Recognition of a PIN-family toxin by a helical minibinder

A protein surface that mixes hydrocarbon with charge sets a binder two tasks: to cover the nonpolar patches closely, and to leave nearby charged groups with water or a polar partner. The site studied here, a largely helical face of a PIN-family toxin from a Burkholderiales toxin-antitoxin system, posed both.

Target sequence: MKPALRVVLDTNVVLSALVFGGGPAARVRSGWQSRRIVPLASSATVGELLRVLAYPKFKLTANAQEDLLADYLPYVQIVKIPNSPPIVPPCRDPFDLPFLHLAIAGKARALVSGDKDLLVLDGAPGLCRVFAVEAFCREVLGE

Starting binder, 64 residues: NEEREEEERILRIFLRILRRLFKDGDFEMFEYMLKRYDEFKKGELDFDDMLDEFVEFLQKYAKQ

Computed backbone of the complex, before any changes:
Amino acid sequence: MKPALRVVLDTNVVLSALVFGGGPAARVRSGWQSRRIVPLASSATVGELLRVLAYPKFKLTANAQEDLLADYLPYVQIVKIPNSPPIVPPCRDPFDLPFLHLAIAGKARALVSGDKDLLVLDGAPGLCRVFAVEAFCREVLGE
Amino acid sequence: NEEREEEERILRIFLRILRRLFKDGDFEMFEYMLKRYDEFKKGELDFDDMLDEFVEFLQKYAKQ
Repeated sequence: MKPALRVVLDTNVVLSALVFGGGPAARVRSGWQSRRIVPLASSATVGELLRVLAYPKFKLTANAQEDLLADYLPYVQIVKIPNSPPIVPPCRDPFDLPFLHLAIAGKARALVSGDKDLLVLDGAPGLCRVFAVEAFCREVLGE
Repeated sequence: NEEREEEERILRIFLRILRRLFKDGDFEMFEYMLKRYDEFKKGELDFDDMLDEFVEFLQKYAKQ
């Protein structure tokens, strides 16, 4: 068996996979469930996911939020980000920094995001490839 | 402070998920997790270590 592929999934990718359940995000979820990929997470990215999942617009009870998280959190690998975080490519949105820190510190093979500010960084020195979700499924998962 | 309060909120969510995954009779393991959480609140464990430990328990019990 090949080792699981180490990936960083931005919050919207995880949220789409857990809440809406369709399309390419569902294929990413199948990937972590079958252990083809290992989602990396840090304290910052876990905190963001928990905050976003609780937003009233999703209309989820606390029990529903916990059920969704139970389908994701057991599959993650926690990465401790150093107090002096790794040097990252210039990024326009400081809220994207935790995903870049995580990808570099965790030695991720891919960063998956729909965010244009992250996607533009594909090819930057010292960073893994950055994929939109559909491209990740096609080019990495082979689906 | 606000950072500490957020850390405690995150860990309480993990504790609730763990409680729901434990079957009847696994009360001793859950009491161990509450003790570890108390040690975190006293400053004896850092947040990243406590988070990692909780995820390891989730991995263990979610497979059952």

The binder's first helix lay across the target's Val46, Gly47, Leu50, Leu69 and Ala70, with the charged Arg51, Glu66 and Asp67 alongside. Its third helix ran from the target's Ser43 and Lys80 over Ile78 and Val76 to Leu73 and Pro74. Each variant carried substitutions in the best binder so far, called the reference, and was compared with it. All structures and effects on binding were computed, and none was tested by experiment.

1. F14L and L21K altered the first helix, where Phe14 rested on the target's Val46 and Leu73, and Leu21 had no lasting partner. Predicted affinity rose, and the pair was carried forward. Leu14 only grazed the target's Leu73 and Lys21 its Ala70, while the binder's Arg20 settled against target Asn63. The smaller leucine may have eased the fit, or lysine may have suited the nearby acidic surface; the effects were not separated.

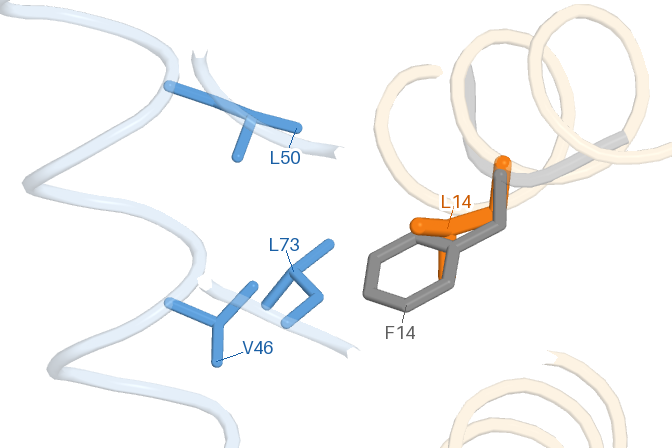
F14L near the target's Val46, Leu50 and Leu73, with the old side chain gray, the new one orange and target residues blue. These views use one predicted model apiece and draw its polar contacts as dashes; the description keeps to bonds found in a majority of the models.

2. E6D, I10R and D46P came together. Glu6 and Asp46 had formed salt bridges with the target's Arg51 and Lys80, respectively, and Ile10 had covered its Gly47 and Leu50. By the model, the variant was far less likely to bind, and the reference stood. No reliable complex emerged. Arginine on a nonpolar patch near target Arg51 was a plausible cause, as were the shortened and deleted acidic side chains.

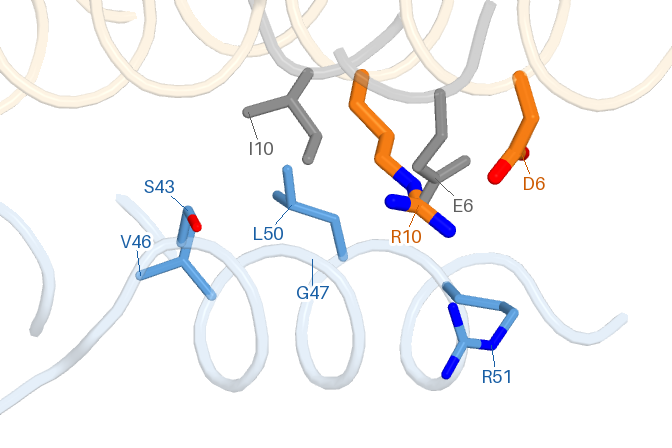
I10R and E6D near the target's Gly47, Leu50 and Arg51.

3. D52I replaced a third-helix aspartate lying against the target's Ile78. The variant outperformed the reference in silico and succeeded it. Ile52 kept that contact, and the binder's Lys21 closed onto target Ala70. Pairing hydrocarbon with hydrocarbon probably spared the cost of partly stripping water from a carboxylate.

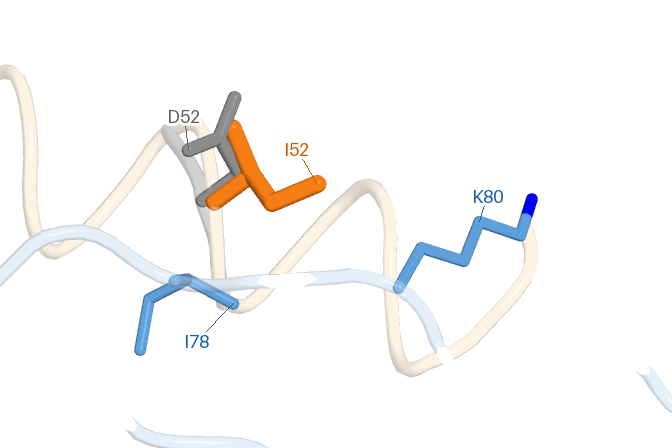
D52I beside the target's Ile78 and Lys80.

4. L58M changed a third-helix leucine touching the target's Leu73 and Pro74. Predicted affinity was higher, so the substitution was kept. Met58 met the same partners, and the binder's Phe22 reached target Ala70, although its Arg20 lost a hydrogen bond to the backbone of target Asn63. The flexible, unbranched methionine may have conformed better to this patch.

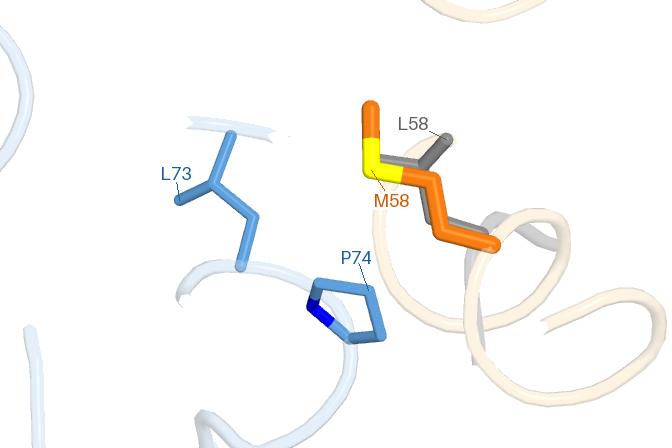
L58M beside the target's Leu73 and Pro74.

5. I13W, K21G and D48Y were combined. Ile13 had touched the target's Leu50; Lys21 by now lay against its Ala70 and formed a salt bridge with its Asp67; Asp48 hydrogen-bonded to its Ser43 and adjoined its Lys80. The variant ranked far worse and was dropped. It could not be placed dependably on the target. Aromatic bulk, lost polar pairings and a helix-weakening glycine could each have contributed.

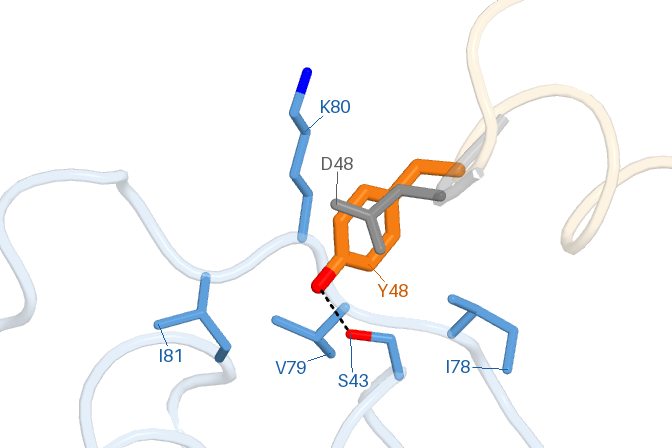
D48Y near the target's Ser43, Ile78 and Lys80.

6. R16S, F22Y and L51Y followed. Arg16 had engaged the target's Asn63 and Glu66, the loop residue Phe22 its Ala70 and Pro74, and Leu51 its Ser43, Val46 and Ile78. Predicted affinity fell sharply, leaving the reference in place. Ser16 hydrogen-bonded to target Glu66, Tyr22 disengaged, and Tyr51 lay on target Val76 and Ile78 while hydrogen-bonding to the Leu73 backbone. The binder's Asp48 and Asp49 lost polar links to target Ser43 and Lys80, suggesting a displaced third helix.

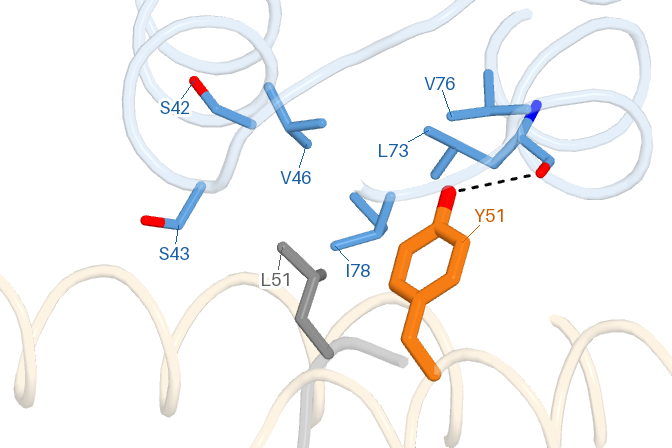
L51Y among the target's Ser43, Val46, Leu73, Val76 and Ile78.

7. I17K changed a first-helix isoleucine that lay against the target's Glu66 and Leu69. The variant underperformed severely in silico and was discarded. The model found no convincing binding mode. Despite the neighboring glutamate, the position was probably too enclosed to accommodate a long, charged side chain.

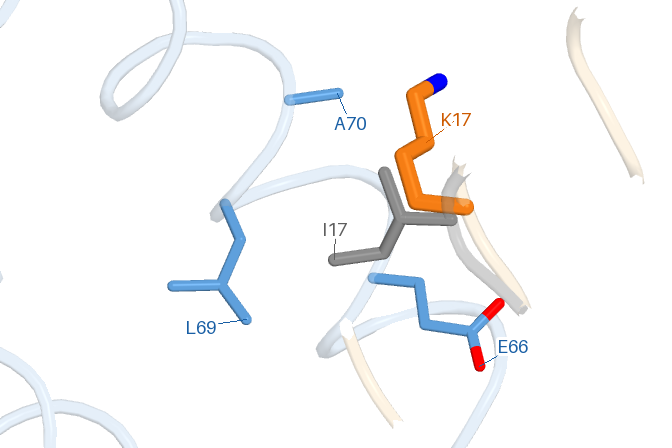
I17K beside the target's Glu66, Leu69 and Ala70.

8. I17V was joined by M33L and Q59A. Ile17 had touched the target's Glu66 and Leu69, Met33 in the second helix had no regular partner, and Gln59 hydrogen-bonded to the target backbone at Pro74 and Val76. Predicted affinity rose, and all three entered the reference. Val17 added contact with target Ala70, Leu33 remained outside the interface, and Ala59 touched target Pro74 without the hydrogen bonds. The binder's Ile10 regained target Gly47, and its Arg20 the Asn63 backbone. Valine may have let the helix sit closer, though no substitution could be credited alone.

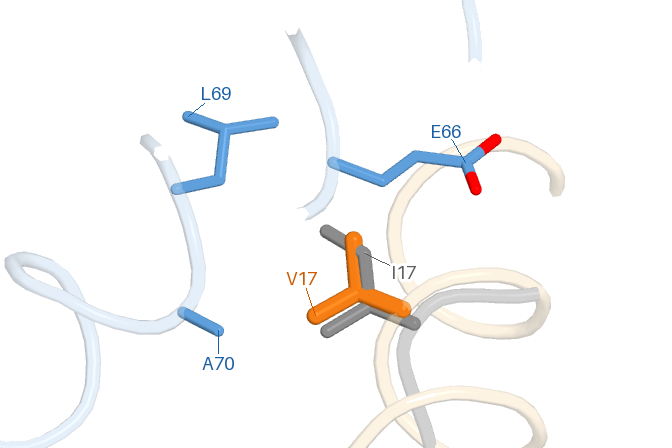
I17V beside the target's Glu66, Leu69 and Ala70.

9. E6N and R20Q neutralized two first-helix charges. Glu6 had paired with the target's Arg51, and Arg20 with its Glu66 and Asp67 as well as the Asn63 backbone. The variant ranked worse and was not retained. Asn6 had no persistent partner, and Gln20 merely brushed target Glu66. Losing salt bridges at both ends of the helix's contact surface probably loosened it.

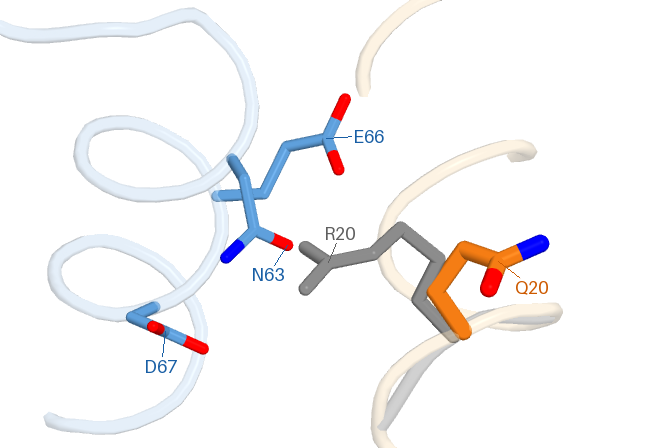
R20Q near the target's Asn63, Glu66 and Asp67.

10. E7Q replaced a first-helix glutamate with no sustained hold on the target. Predicted affinity was essentially unchanged, as was the choice of reference. Gln7 likewise stayed clear of the target, so this charge seemed to matter little.

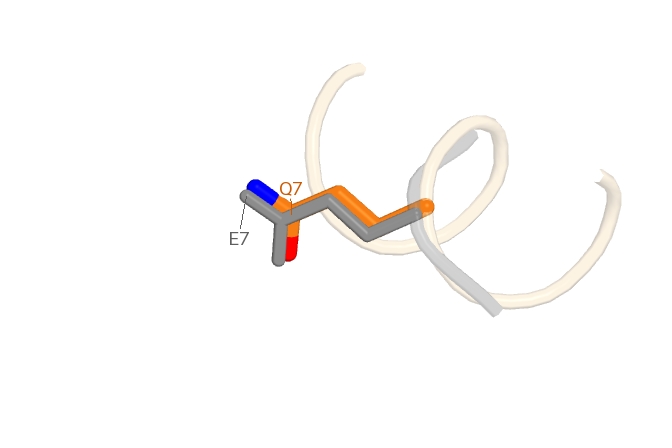
E7Q, with no target residue near enough to be shown.

11. R20N was paired with G25V. Arg20 had engaged the target's Asn63, Glu66 and Asp67, while Gly25 sat in a loop outside the interface. The variant ranked about level and was not adopted. Asn20 hydrogen-bonded to target Glu66, and Val25 made no lasting contact. The binder's Lys21 took up target Asn63 and Glu66, perhaps offsetting the lost arginine and reduced contact from its Arg16.

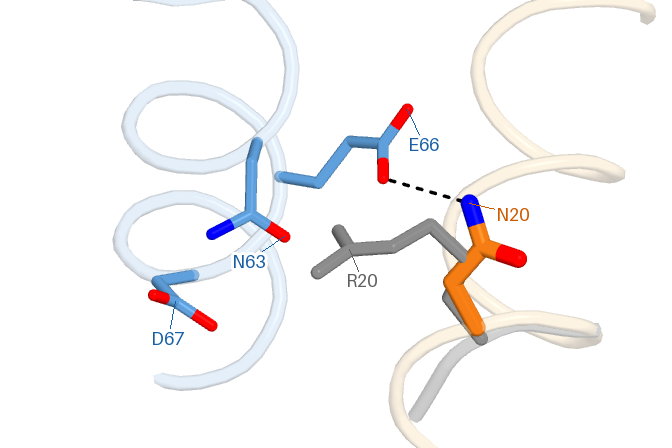
R20N near the target's Asn63, Glu66 and Asp67.

12. F54L shrank a third-helix residue that did not regularly meet the target. By the model, binding was about as likely as before, and the reference stayed. Leu54 also remained apart from the target, and presumably served the binder's own fold adequately.

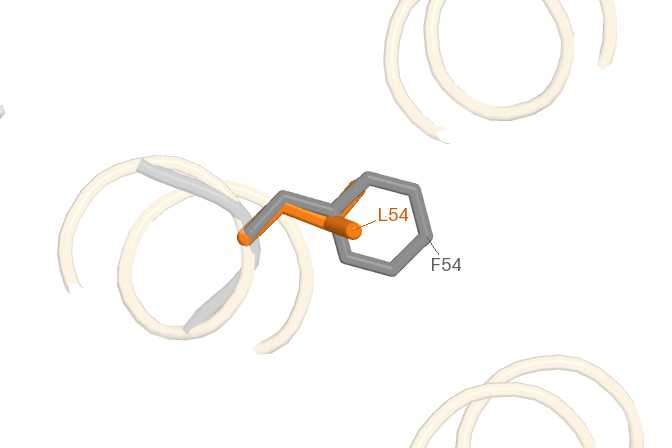
F54L, with no target residue in drawing range.

13. Y32D introduced an acid in the second helix, where Tyr32 had no stable target partner. The variant performed comparably in silico and was set aside. Asp32 formed no lasting contact either, which probably explained why so large a chemical change had so little effect.

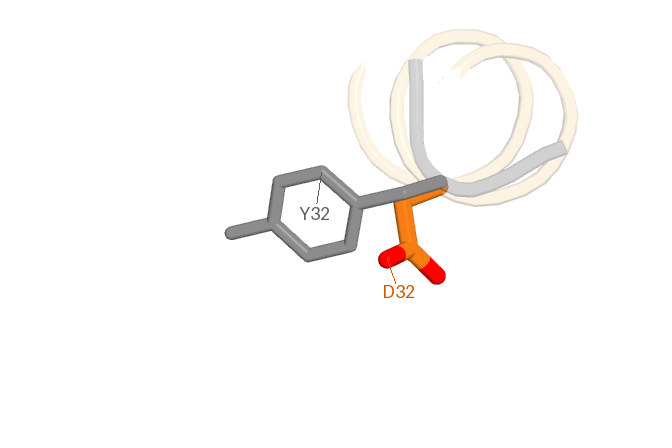
Y32D, shown without target residues because none lay close.

14. R12E accompanied R20N in the first helix. Arg12 lay outside the interface, whereas Arg20 held the target's Asn63, Glu66 and Asp67. Predicted affinity held roughly steady, and the reference remained. Glu12 found no partner, Asn20 hydrogen-bonded to target Glu66, and the binder's Lys21 again reached target Asn63 and Glu66. The recurrence suggested that neighboring side chains could share this polar work.

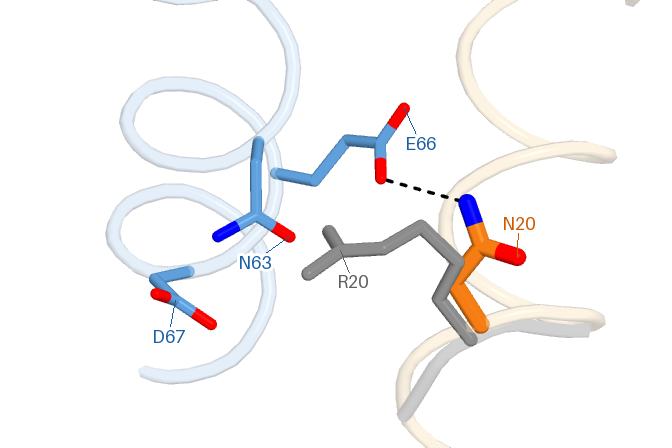
R20N, from the variant with R12E, near the target's Asn63, Glu66 and Asp67.

15. I13E and F47Y added polarity where Ile13 touched the target's Leu50 and Phe47 its Ser43. The variant ranked much the same and was not carried forward. Both new residues kept those partners, and the binder's Leu14 also met target Leu50. These positions may have been exposed enough to keep their polar tips in water.

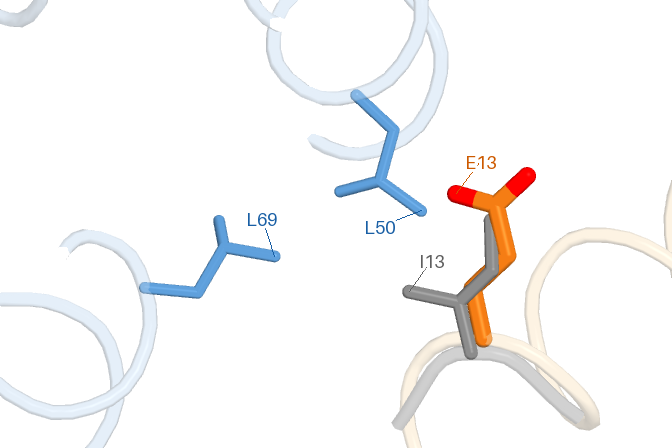
I13E near the target's Leu50 and Leu69.

16. E6Q, F22V and L51F came together. Glu6 had paired with the target's Arg51, Phe22 had covered its Ala70 and Pro74, and Leu51 its Ser43 and Ile78. Predicted affinity was far lower, and the reference was kept. Gln6 scarcely reached target Arg51, and Val22 lost contact. Phe51 spread onto target Ser42 and Val46, but the salt bridge from binder Asp46 to target Lys80 disappeared. Crowding by the ring, the bared nonpolar patch and the lost charge were all possible causes.

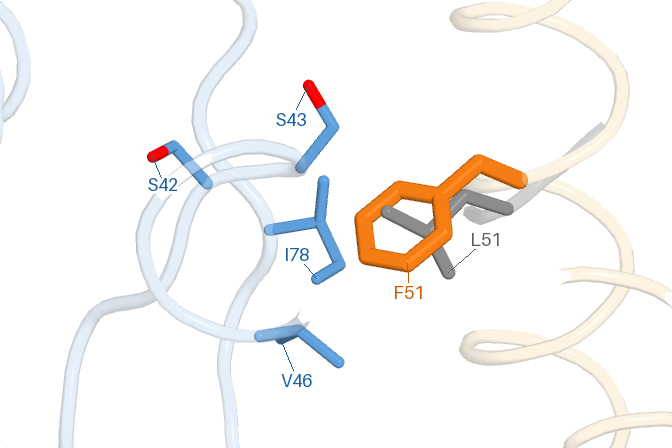
L51F among the target's Ser42, Ser43, Val46 and Ile78.

17. F22Y and L51Y were revisited with Arg16 intact. Phe22 had rested on the target's Ala70 and Pro74, and Leu51 on its Ser43 and Ile78. The variant underperformed by a wide margin in silico and was dropped. Tyr22 only skimmed its partners, Tyr51 lay on target Val46 and Ile78, and the binder's Val17 lost target Leu69. The two tyrosines thus sufficed for a large predicted loss, perhaps by wedging the surfaces apart, though their separate shares were unknown.

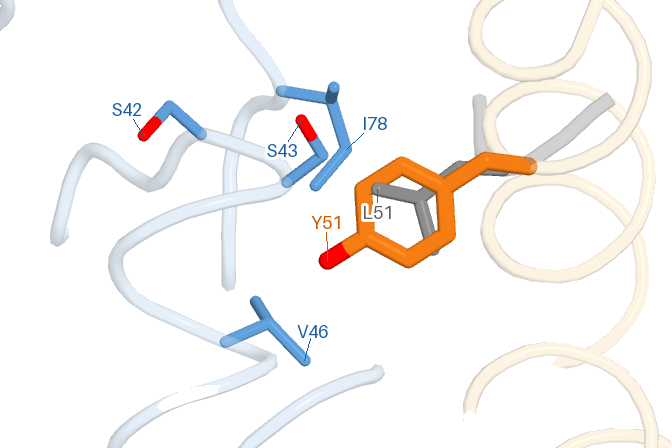
L51Y, from the variant with only F22Y alongside, near the target's Ser43, Val46 and Ile78.

The best design was variant 8, carrying F14L, I17V, L21K, M33L, D52I, L58M and Q59A. It ranked far better than the starting binder, and its interface was modeled with confidence.

Final sequence: NEEREEEERILRILLRVLRRKFKDGDFEMFEYLLKRYDEFKKGELDFDDMLIEFVEFMAKYAKQ

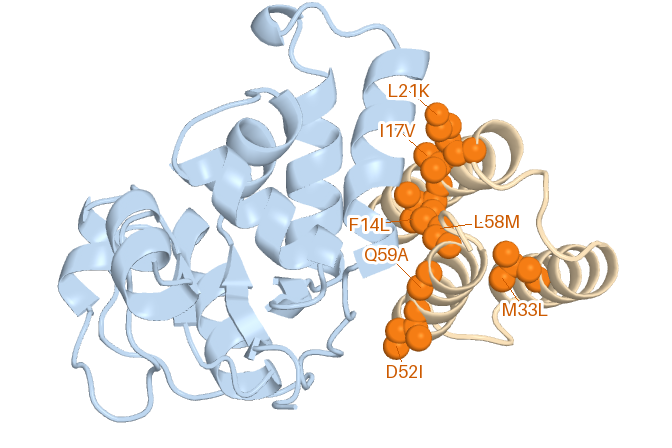
The final complex, with the target pale blue, the binder pale orange and side chains that differ from the start as orange spheres.

The predictions favored nonpolar side chains of moderate size along the interface. The clearest gains came from isoleucine at binder position 52, against the target's Ile78, and methionine at 58, against its Leu73 and Pro74. Position 17 suited a compact aliphatic residue facing target Leu69 and Ala70. The binder's Ile10, Phe22 and Leu51 completed this surface, although they were varied only in combinations.

Around it, the favored design matched the target's charges: binder Glu6 faced Arg51, binder Asp46 and Asp49 faced Lys80, and binder Arg16, Arg20 and Lys21 faced Glu66 and Asp67. Position 20 accepted asparagine, and positions 13 and 47 tolerated added polarity, while changes outside the interface at 7, 32 and 54 mattered little. The predictions argued against lysine at 17 and against an aromatic ring at 51 combined with replacement of Phe22. Less directly, they also disfavored arginine at 10 and giving up the glutamate at 6.